Editing a minibinder against an antitoxin domain protein

The target was the antitoxin Xre/MbcA/ParS-like toxin-binding domain-containing protein.

Target sequence: MSLNKMATEANRQDYIRLEQYFDEKSKIAWDNMVYWAESYWTGSVDQKLLEENLDNKSDIAKVIFAKLREGGLDWIDRKIPALDNQSPKECLNTSDGIKRLKEGLLRMDI

Starting binder sequence: SSLYSQAFKLAMMGDVDASDFTPEELNEILEEFVEELESKGLTSFSEEEFAEFLERKKAEKAAQ

Here is the predicted structure of the unmutated complex.
Amino acid sequence: MSLNKMATEANRQDYIRLEQYFDEKSKIAWDNMVYWAESYWTGSVDQKLLEENLDNKSDIAKVIFAKLREGGLDWIDRKIPALDNQSPKECLNTSDGIKRLKEGLLRMDI
Amino acid sequence: SSLYSQAFKLAMMGDVDASDFTPEELNEILEEFVEELESKGLTSFSEEEFAEFLERKKAEKAAQ
């Protein structure tokens, strides 16, 4: 095992099992992102459909719509490698899944 | 790094198939992909290049 691999493994930018990185600073960042996302939320039919498909988790729906717009509805059904090969919808079934999804959304640079 | 962010974005968008890999294997694959790009002096890549890399890793795993 090279020293470079050991240093890389300690890097917070690992892109798998994201729930382990969702900490108190992540919670603050999430609230700030929800605040930003609210400016894109008008209560449209597409937005309400997205929210309903996410078990009425309004904070998550707002962030997804702000980042992906109408494309979010298809995205939430896709198996996502970085989400432990679950869909965003499937992530909602556990507290670790919710943390994983939120951390993933925080790390999406869009 | 920017390359890590680009590869992460593709992993999050679900446009590539990584279902054959454990999360740990996927993390190693992402690191290897970025290292390969950096060794060539590349600062960007296409979705097709990443998908081809994943297929190569699938073939290597199947041959083990």

All structures here were modeled, and all binding outcomes were predicted from them rather than measured.

The first trial set A18L, S19A and L30R against the reference (the best design so far, initially the starting binder), and predicted binding was inferior. In the binder's loop, Ala18 had rested on target Pro81 and Ser19 had grazed target Asn85, while Leu30 in helix 2 had no stable partner on the target. The variant could not be placed reliably, so its contacts offered no explanation.

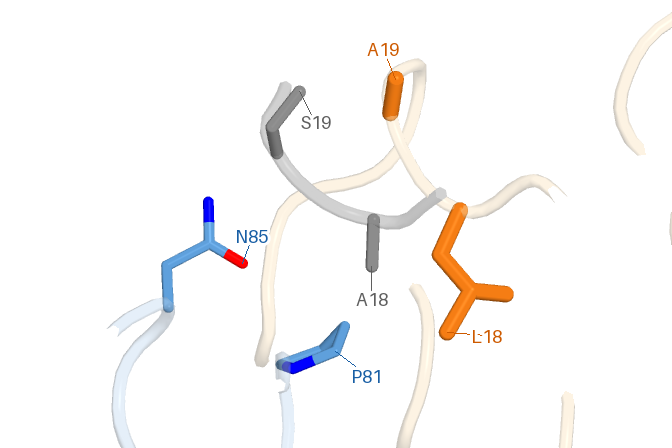
Binder edits A18L and S19A near target Pro81 and Asn85, with old side chains in gray, new ones in orange and target residues in blue. Only one of the repeated predictions is pictured each time, with dashes for its possible hydrogen bonds; the text follows the consensus of the predictions, so the two can differ.

With M12Y and N27Y, predicted affinity was lower than that of the reference. Binder Met12, in helix 1, had nestled among target Trp75, Ala82, Leu83, Gly104 and Met108, its backbone hydrogen bonded to Trp75. Binder Asn27, in helix 2, had touched target Ile16. No dependable complex emerged. A rigid, hydroxyl-bearing ring may have suited that nonpolar pocket less than flexible methionine did.

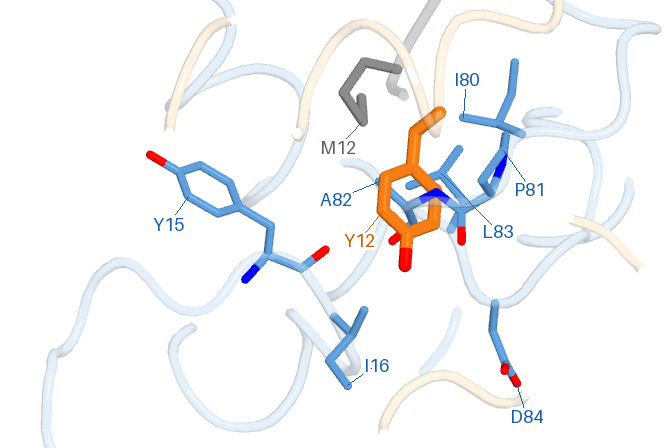
M12Y laid onto the reference pose, near target Ile80, Pro81, Ala82 and Leu83.

In terms of predicted binding, K9A, M12W and L26I were a step backward. Binder Lys9 had hydrogen bonded to the backbone of target Asp109 and lain against Ile110, and binder Leu26 had contacted target Ile16 and Pro81. The variant's placement was uncertain. Tryptophan may have crowded the pocket that held Met12, though losing the lysine side chain could also have mattered.

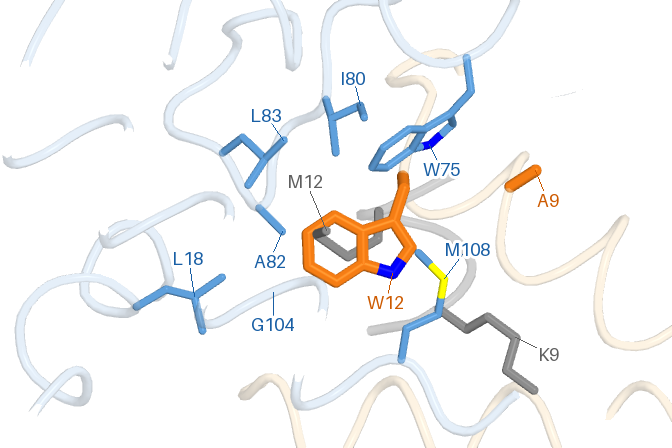
M12W and K9A, shown with target Trp75, Leu83, Gly104 and Met108.

The S5F, F8I and M12V variant was built from the reference and was predicted to be the weaker binder. Along binder helix 1, Ser5 had brushed target Tyr15, and Phe8 had sat against target Tyr15, Leu18, Ala82 and Arg107. There was no reliable arrangement to inspect, but the smaller, beta-branched residues at positions 8 and 12 could have left space unfilled and supported the helix less well.

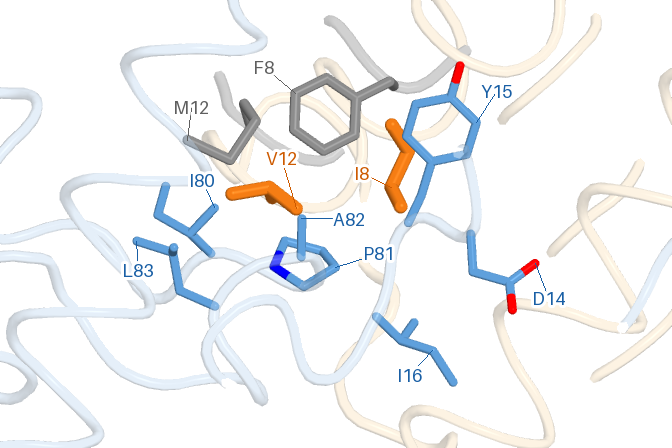
M12V and F8I laid onto the reference pose, near target Tyr15, Ala82 and Leu83.

When A11Y, P23N and E24D were set against the reference, computed binding was about the same, and the edits were not kept. Binder Tyr11 leaned on target Pro81 and Ala82, where alanine had hardly reached the surface. Binder Asn23 kept proline's contact with target Ile16 but lost Asp84. Binder Asp24 traded a salt bridge with target Arg17 for contact with Ile16 and a hydrogen bond to Tyr21. The binder also shifted, with helix 1 leaving target Tyr15 and gaining hydrogen bonds to Asp109, so gains and losses may have canceled.

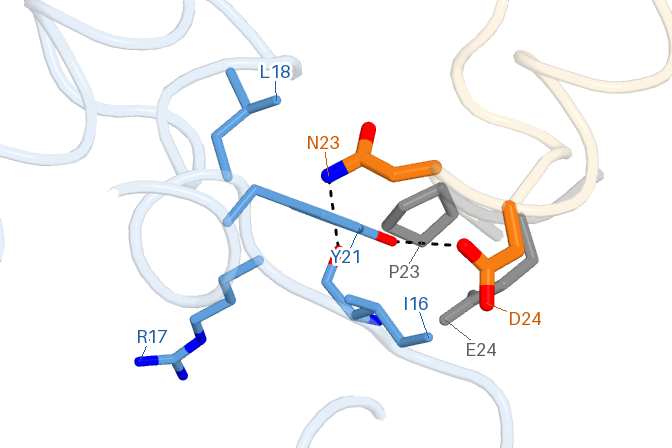
P23N and E24D near target Ile16, Arg17, Leu18 and Tyr21, with the old binder laid onto the new pose.

For F8Q and E31I, predicted affinity fell below the reference. Glutamine put a polar amide where binder Phe8 had offered a broad nonpolar face, and isoleucine replaced binder Glu31, which had touched target Thr8 from helix 2. The modeling settled on no clear complex. Loss of the ring was a plausible cause, though not an isolated one.

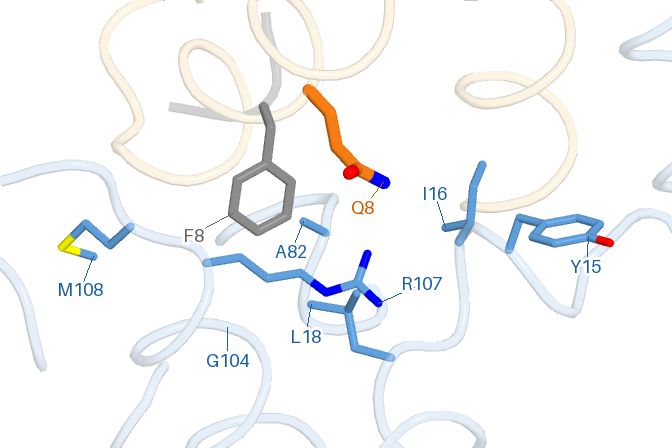
F8Q with target Tyr15, Leu18, Ala82 and Arg107.

S1D, F8R and E24K together were a step backward in predicted binding, with no trustworthy placement. Binder Ser1 had only skimmed target Gln13, so the other edits looked more suspect. Arginine at binder position 8 would have brought positive charge near target Arg107, and lysine at position 24 would have replaced the salt bridge to target Arg17 with like charges.

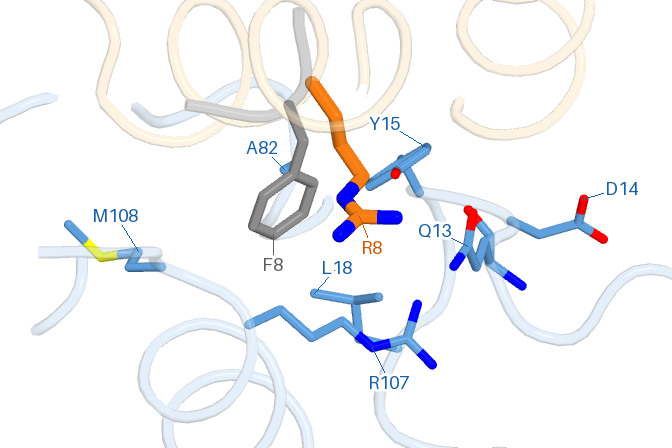
F8R laid onto the reference pose, near target Tyr15, Leu18 and Arg107.

Built from the reference, the S5G and I29V variant was predicted to be the far stronger binder, and it became the new reference. Where Ser5 had grazed target Tyr15, binder Gly5 formed a backbone-to-backbone hydrogen bond with target Asp109. The binder moved, so that its Tyr4 hydrogen bonded to target Arg107, its Gln6 met Asp109 and its Phe8 reached Gly104. It gave up packing against target Tyr15 and the salt bridge from its Asp15 to target Arg78. Having no side chain, glycine may have let helix 1 approach the target's C-terminal loop more closely. Binder position 29 had no lasting target contact before or after, but an indirect contribution remained possible.

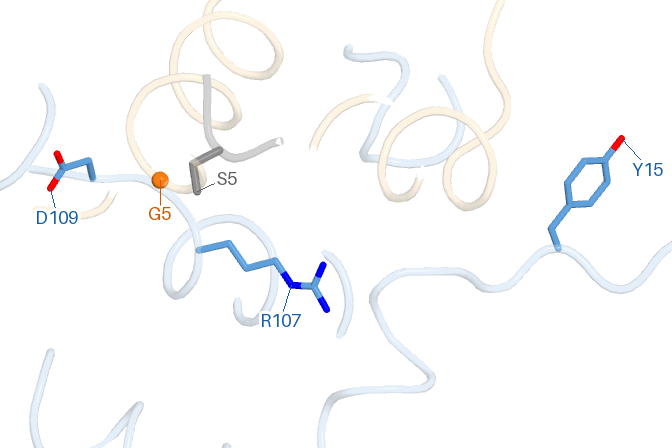
S5G with target Tyr15, Arg107 and Asp109.

The M12Y and E24L variant was set against this new reference, and its predicted binding was far inferior. Binder Met12 had still occupied the pocket formed by target Trp75, Leu83, Gly104 and Met108, while binder Glu24 had lain on target Ile16. As with the earlier tyrosine at position 12, no convincing complex formed, which strengthened the suspicion that it fitted poorly.

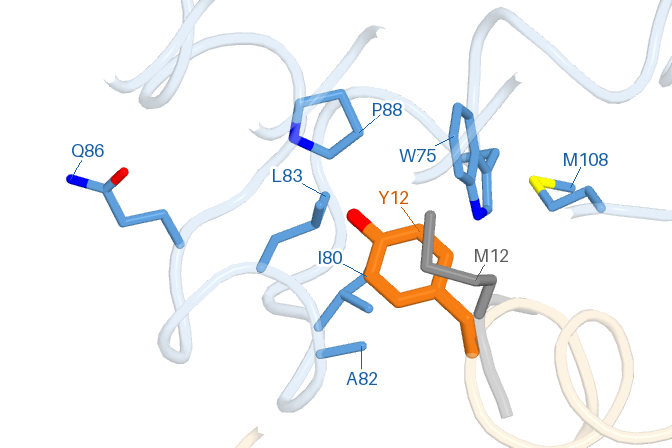
M12Y laid onto the reference pose, near target Trp75, Leu83 and Met108.

With Q6Y, F8R and N27K, expected affinity was far lower. In the reference, binder Gln6 had touched target Asp109, Phe8 had contacted target Leu18, Gly104, Arg107 and Met108, and Asn27 had hydrogen bonded to Arg107. The variant could not be positioned with confidence. Two new positive charges near that arginine seemed a poor exchange for a ring and a neutral amide.

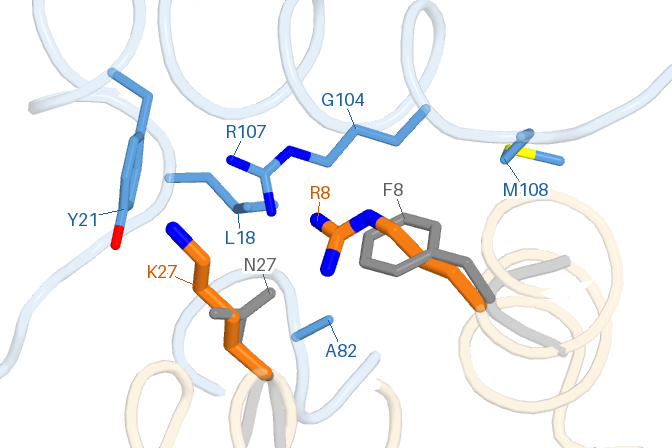
F8R and N27K laid onto the reference pose, near target Leu18, Tyr21 and Arg107.

In modeled binding, M12I and A18L were a step backward. Binder Ile12 kept methionine's pocket partners and added target Ile80, and binder Leu18 settled onto target Pro81, which alanine had only brushed. Other packing was gained as well, while binder Gln6 lost target Asp109. The contacts did not readily explain the decline.

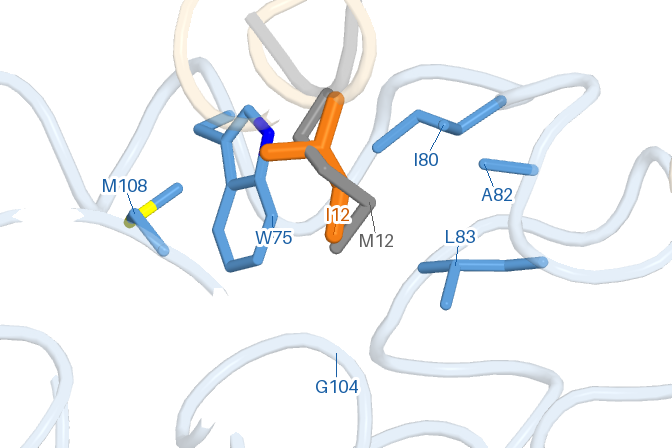
M12I among target Trp75, Ile80, Leu83, Gly104 and Met108.

The A11V, M13L and A59K variant was predicted to be the stronger binder, and all three edits were carried forward. In helix 1, binder Leu13 retained methionine's contact with target Leu68 and its backbone hydrogen bond to Arg78, but packed against Met108 instead of Trp75. Binder Val11 made only glancing contact with target Ile80 and Ala82, and position 59 in helix 3 still had no consistent target partner. Leucine may have fitted this nonpolar patch with less flexibility to lose, although no edit was tested alone.

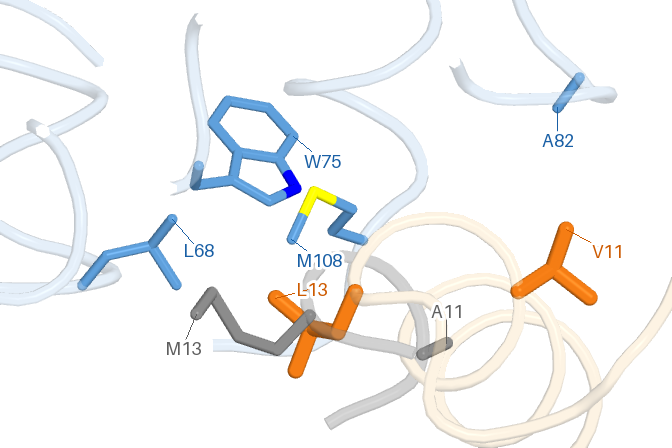
M13L and A11V with target Leu68, Trp75, Ala82 and Met108.

Set against the updated reference, L26A, V34A and E35K gave inferior predicted binding. Shortening binder Leu26 removed its contact with target Ala82, and the binder shifted, with its Leu13 parting from target Met108. Binder positions 34 and 35 had no steady hold on the target in either design. Lost nonpolar packing was a likely cause, though helix 2 itself may also have been affected.

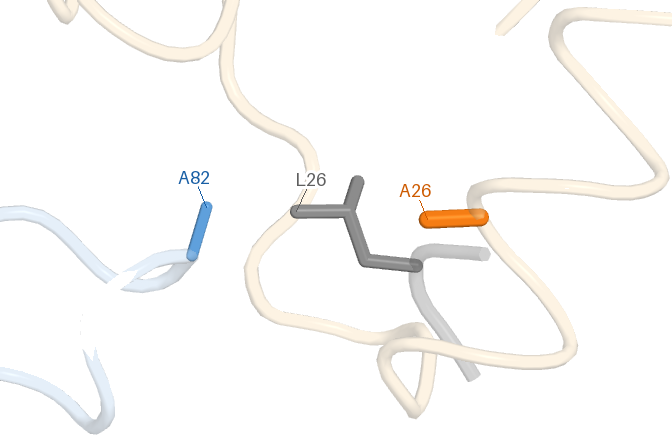
L26A beside target Ala82.

For Y4F and G5A, predicted affinity was far lower. Without the hydroxyl, binder Phe4 lost the hydrogen bond to target Arg107 and lay on Tyr15 instead, while binder Ala5 lost the backbone bond to target Asp109. Binder Phe8 left target Gly104 and Met108 for Tyr15, much as in the starting arrangement. The missing hydroxyl, the added methyl or both apparently undid the earlier repositioning.

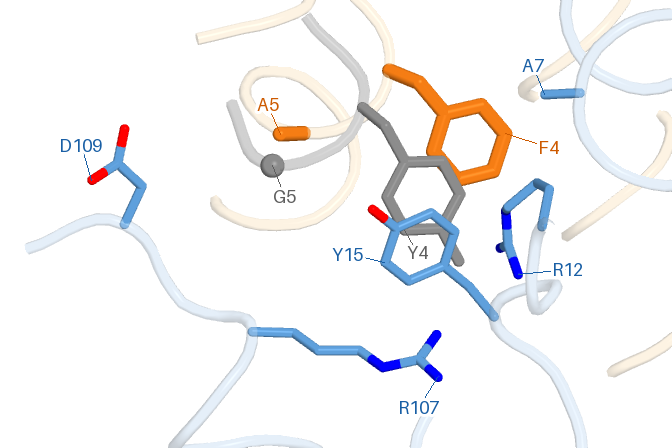
Y4F and G5A with target Tyr15, Arg107 and Asp109.

In terms of computed binding, M12F and S19N were a large step backward. Binder Phe12 kept the pocket contacts and reached target Leu105, while binder Asn19 merely skimmed target Lys79, Pro81 and Asn85. However, the binder moved, breaking the hydrogen bonds from its Tyr4 to target Arg107 and from its Gly5 to target Asp109. The pocket may have accepted the ring only by displacing helix 1.

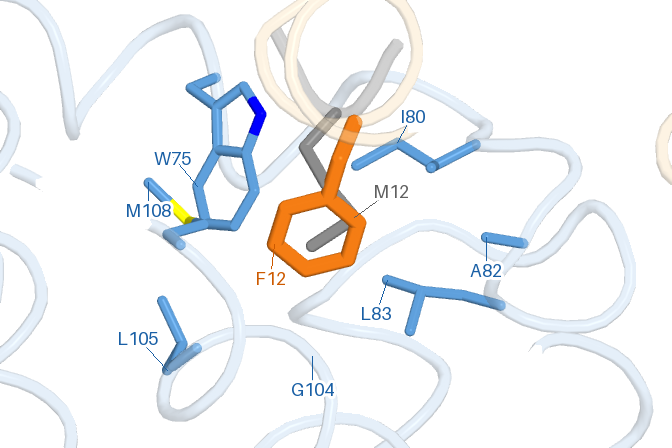
M12F among target Trp75, Leu83, Gly104, Leu105 and Met108.

The Q6R and P23R variant, built from the reference, was predicted to be the weaker binder. Binder Arg6 still touched target Asp109. In helix 2, where proline had made only faint contacts, binder Arg23 formed salt bridges with target Glu19 and Asp84 but also came close to target Arg17 and Arg100. Repulsion may have outweighed the new attractions, and binder Tyr4 also stopped packing against target Arg107.

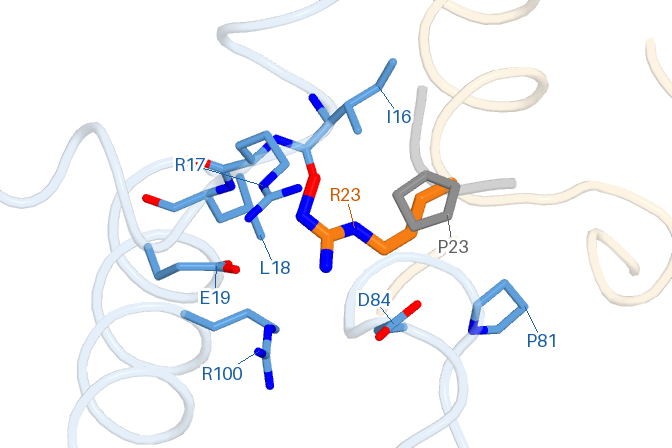
P23R with target Arg17, Glu19, Asp84 and Arg100.

When Q6T, S19F and N27K were set against the reference, predicted binding was far inferior. Binder Phe19 gained packing on target Lys79, Pro81 and Asn85, but Thr6 scarcely reached target Asp109, and Lys27 lost asparagine's light contact with target Tyr21 and Arg107. Binder Tyr4 also let go of Arg107. Lysine may have disturbed that arginine, consistent with the earlier variant containing N27K.

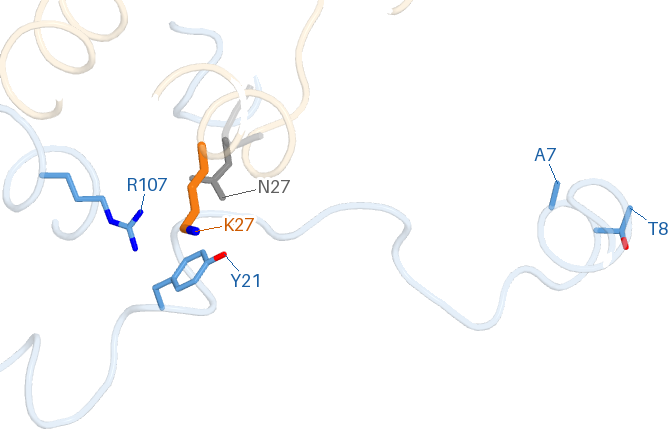
N27K with target Ala7, Thr8, Tyr21 and Arg107.

With S1A, S2F and P23F, predicted affinity was higher, and the edits were kept. Binder Phe23 lay against target Leu18 and Tyr21, where proline had only brushed nearby residues, while binder Phe8 gave up Leu18. At the binder's N-terminus, Ala1 had no stable contact and Phe2, like the serine before it, just grazed target Asp109. Covering a nonpolar patch with the ring at position 23 seemed the likeliest source of the gain, though it was not isolated.

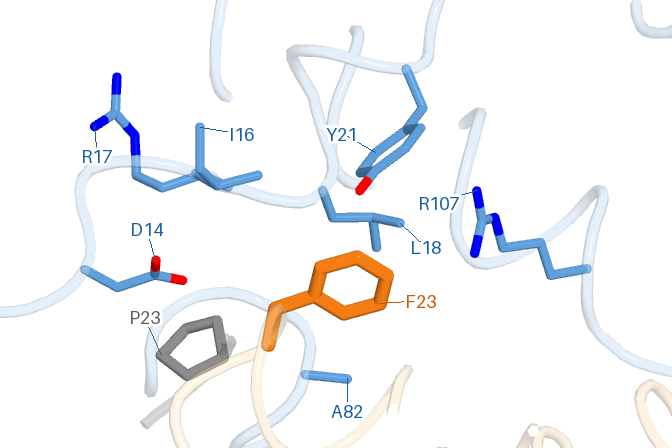
P23F with target Ile16, Arg17, Leu18 and Tyr21.

That variant was the best design overall, carrying S1A, S2F, S5G, A11V, M13L, P23F, I29V and A59K. Its interface was modeled with confidence, and it was predicted to bind far better than the start.

Final binder sequence: AFLYGQAFKLVMLGDVDASDFTFEELNEVLEEFVEELESKGLTSFSEEEFAEFLERKKKEKAAQ

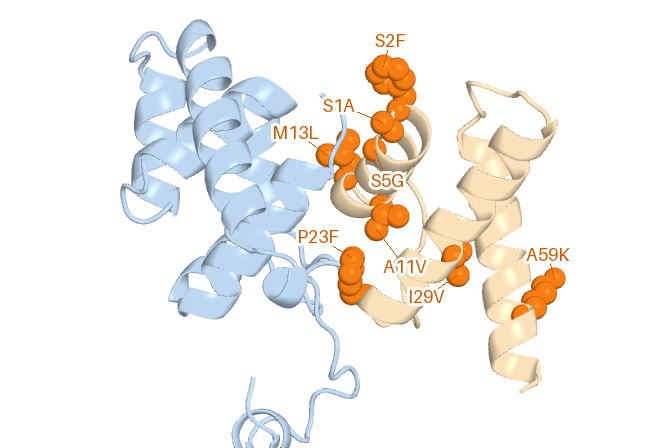
The whole final complex, with the target in pale blue, the binder in pale orange and side chains that differ from the start as orange spheres.

For this target, the predictions favored a binder whose first helix lay close to the target's C-terminal residues. That meant Tyr4 hydrogen bonding to target Arg107, Gly5 bonding to the backbone of target Asp109, Gln6 resting alongside, and Lys9 reaching the backbone of target Ile110. The nonpolar center favored an aromatic Phe8 against target Gly104 and Arg107, a flexible, unbranched Met12 in the pocket by target Trp75, and Leu13 against target Leu68 and Met108. On binder helix 2, they favored Phe23 on target Leu18 and Tyr21, Leu26 on target Ala82, and a neutral Asn27 bonding to target Arg107.

Because the edits came in groups, the cautions were inferences too. The predictions argued against rings or beta-branched residues at binder position 12, replacing the ring at 8, adding a side chain at 5 or trimming the one at 26. They also disfavored positive charge near the target's arginines at binder positions 8, 23, 24 and 27, and extra packing gained while the hydrogen bonds of binder Tyr4 or Gly5 were lost.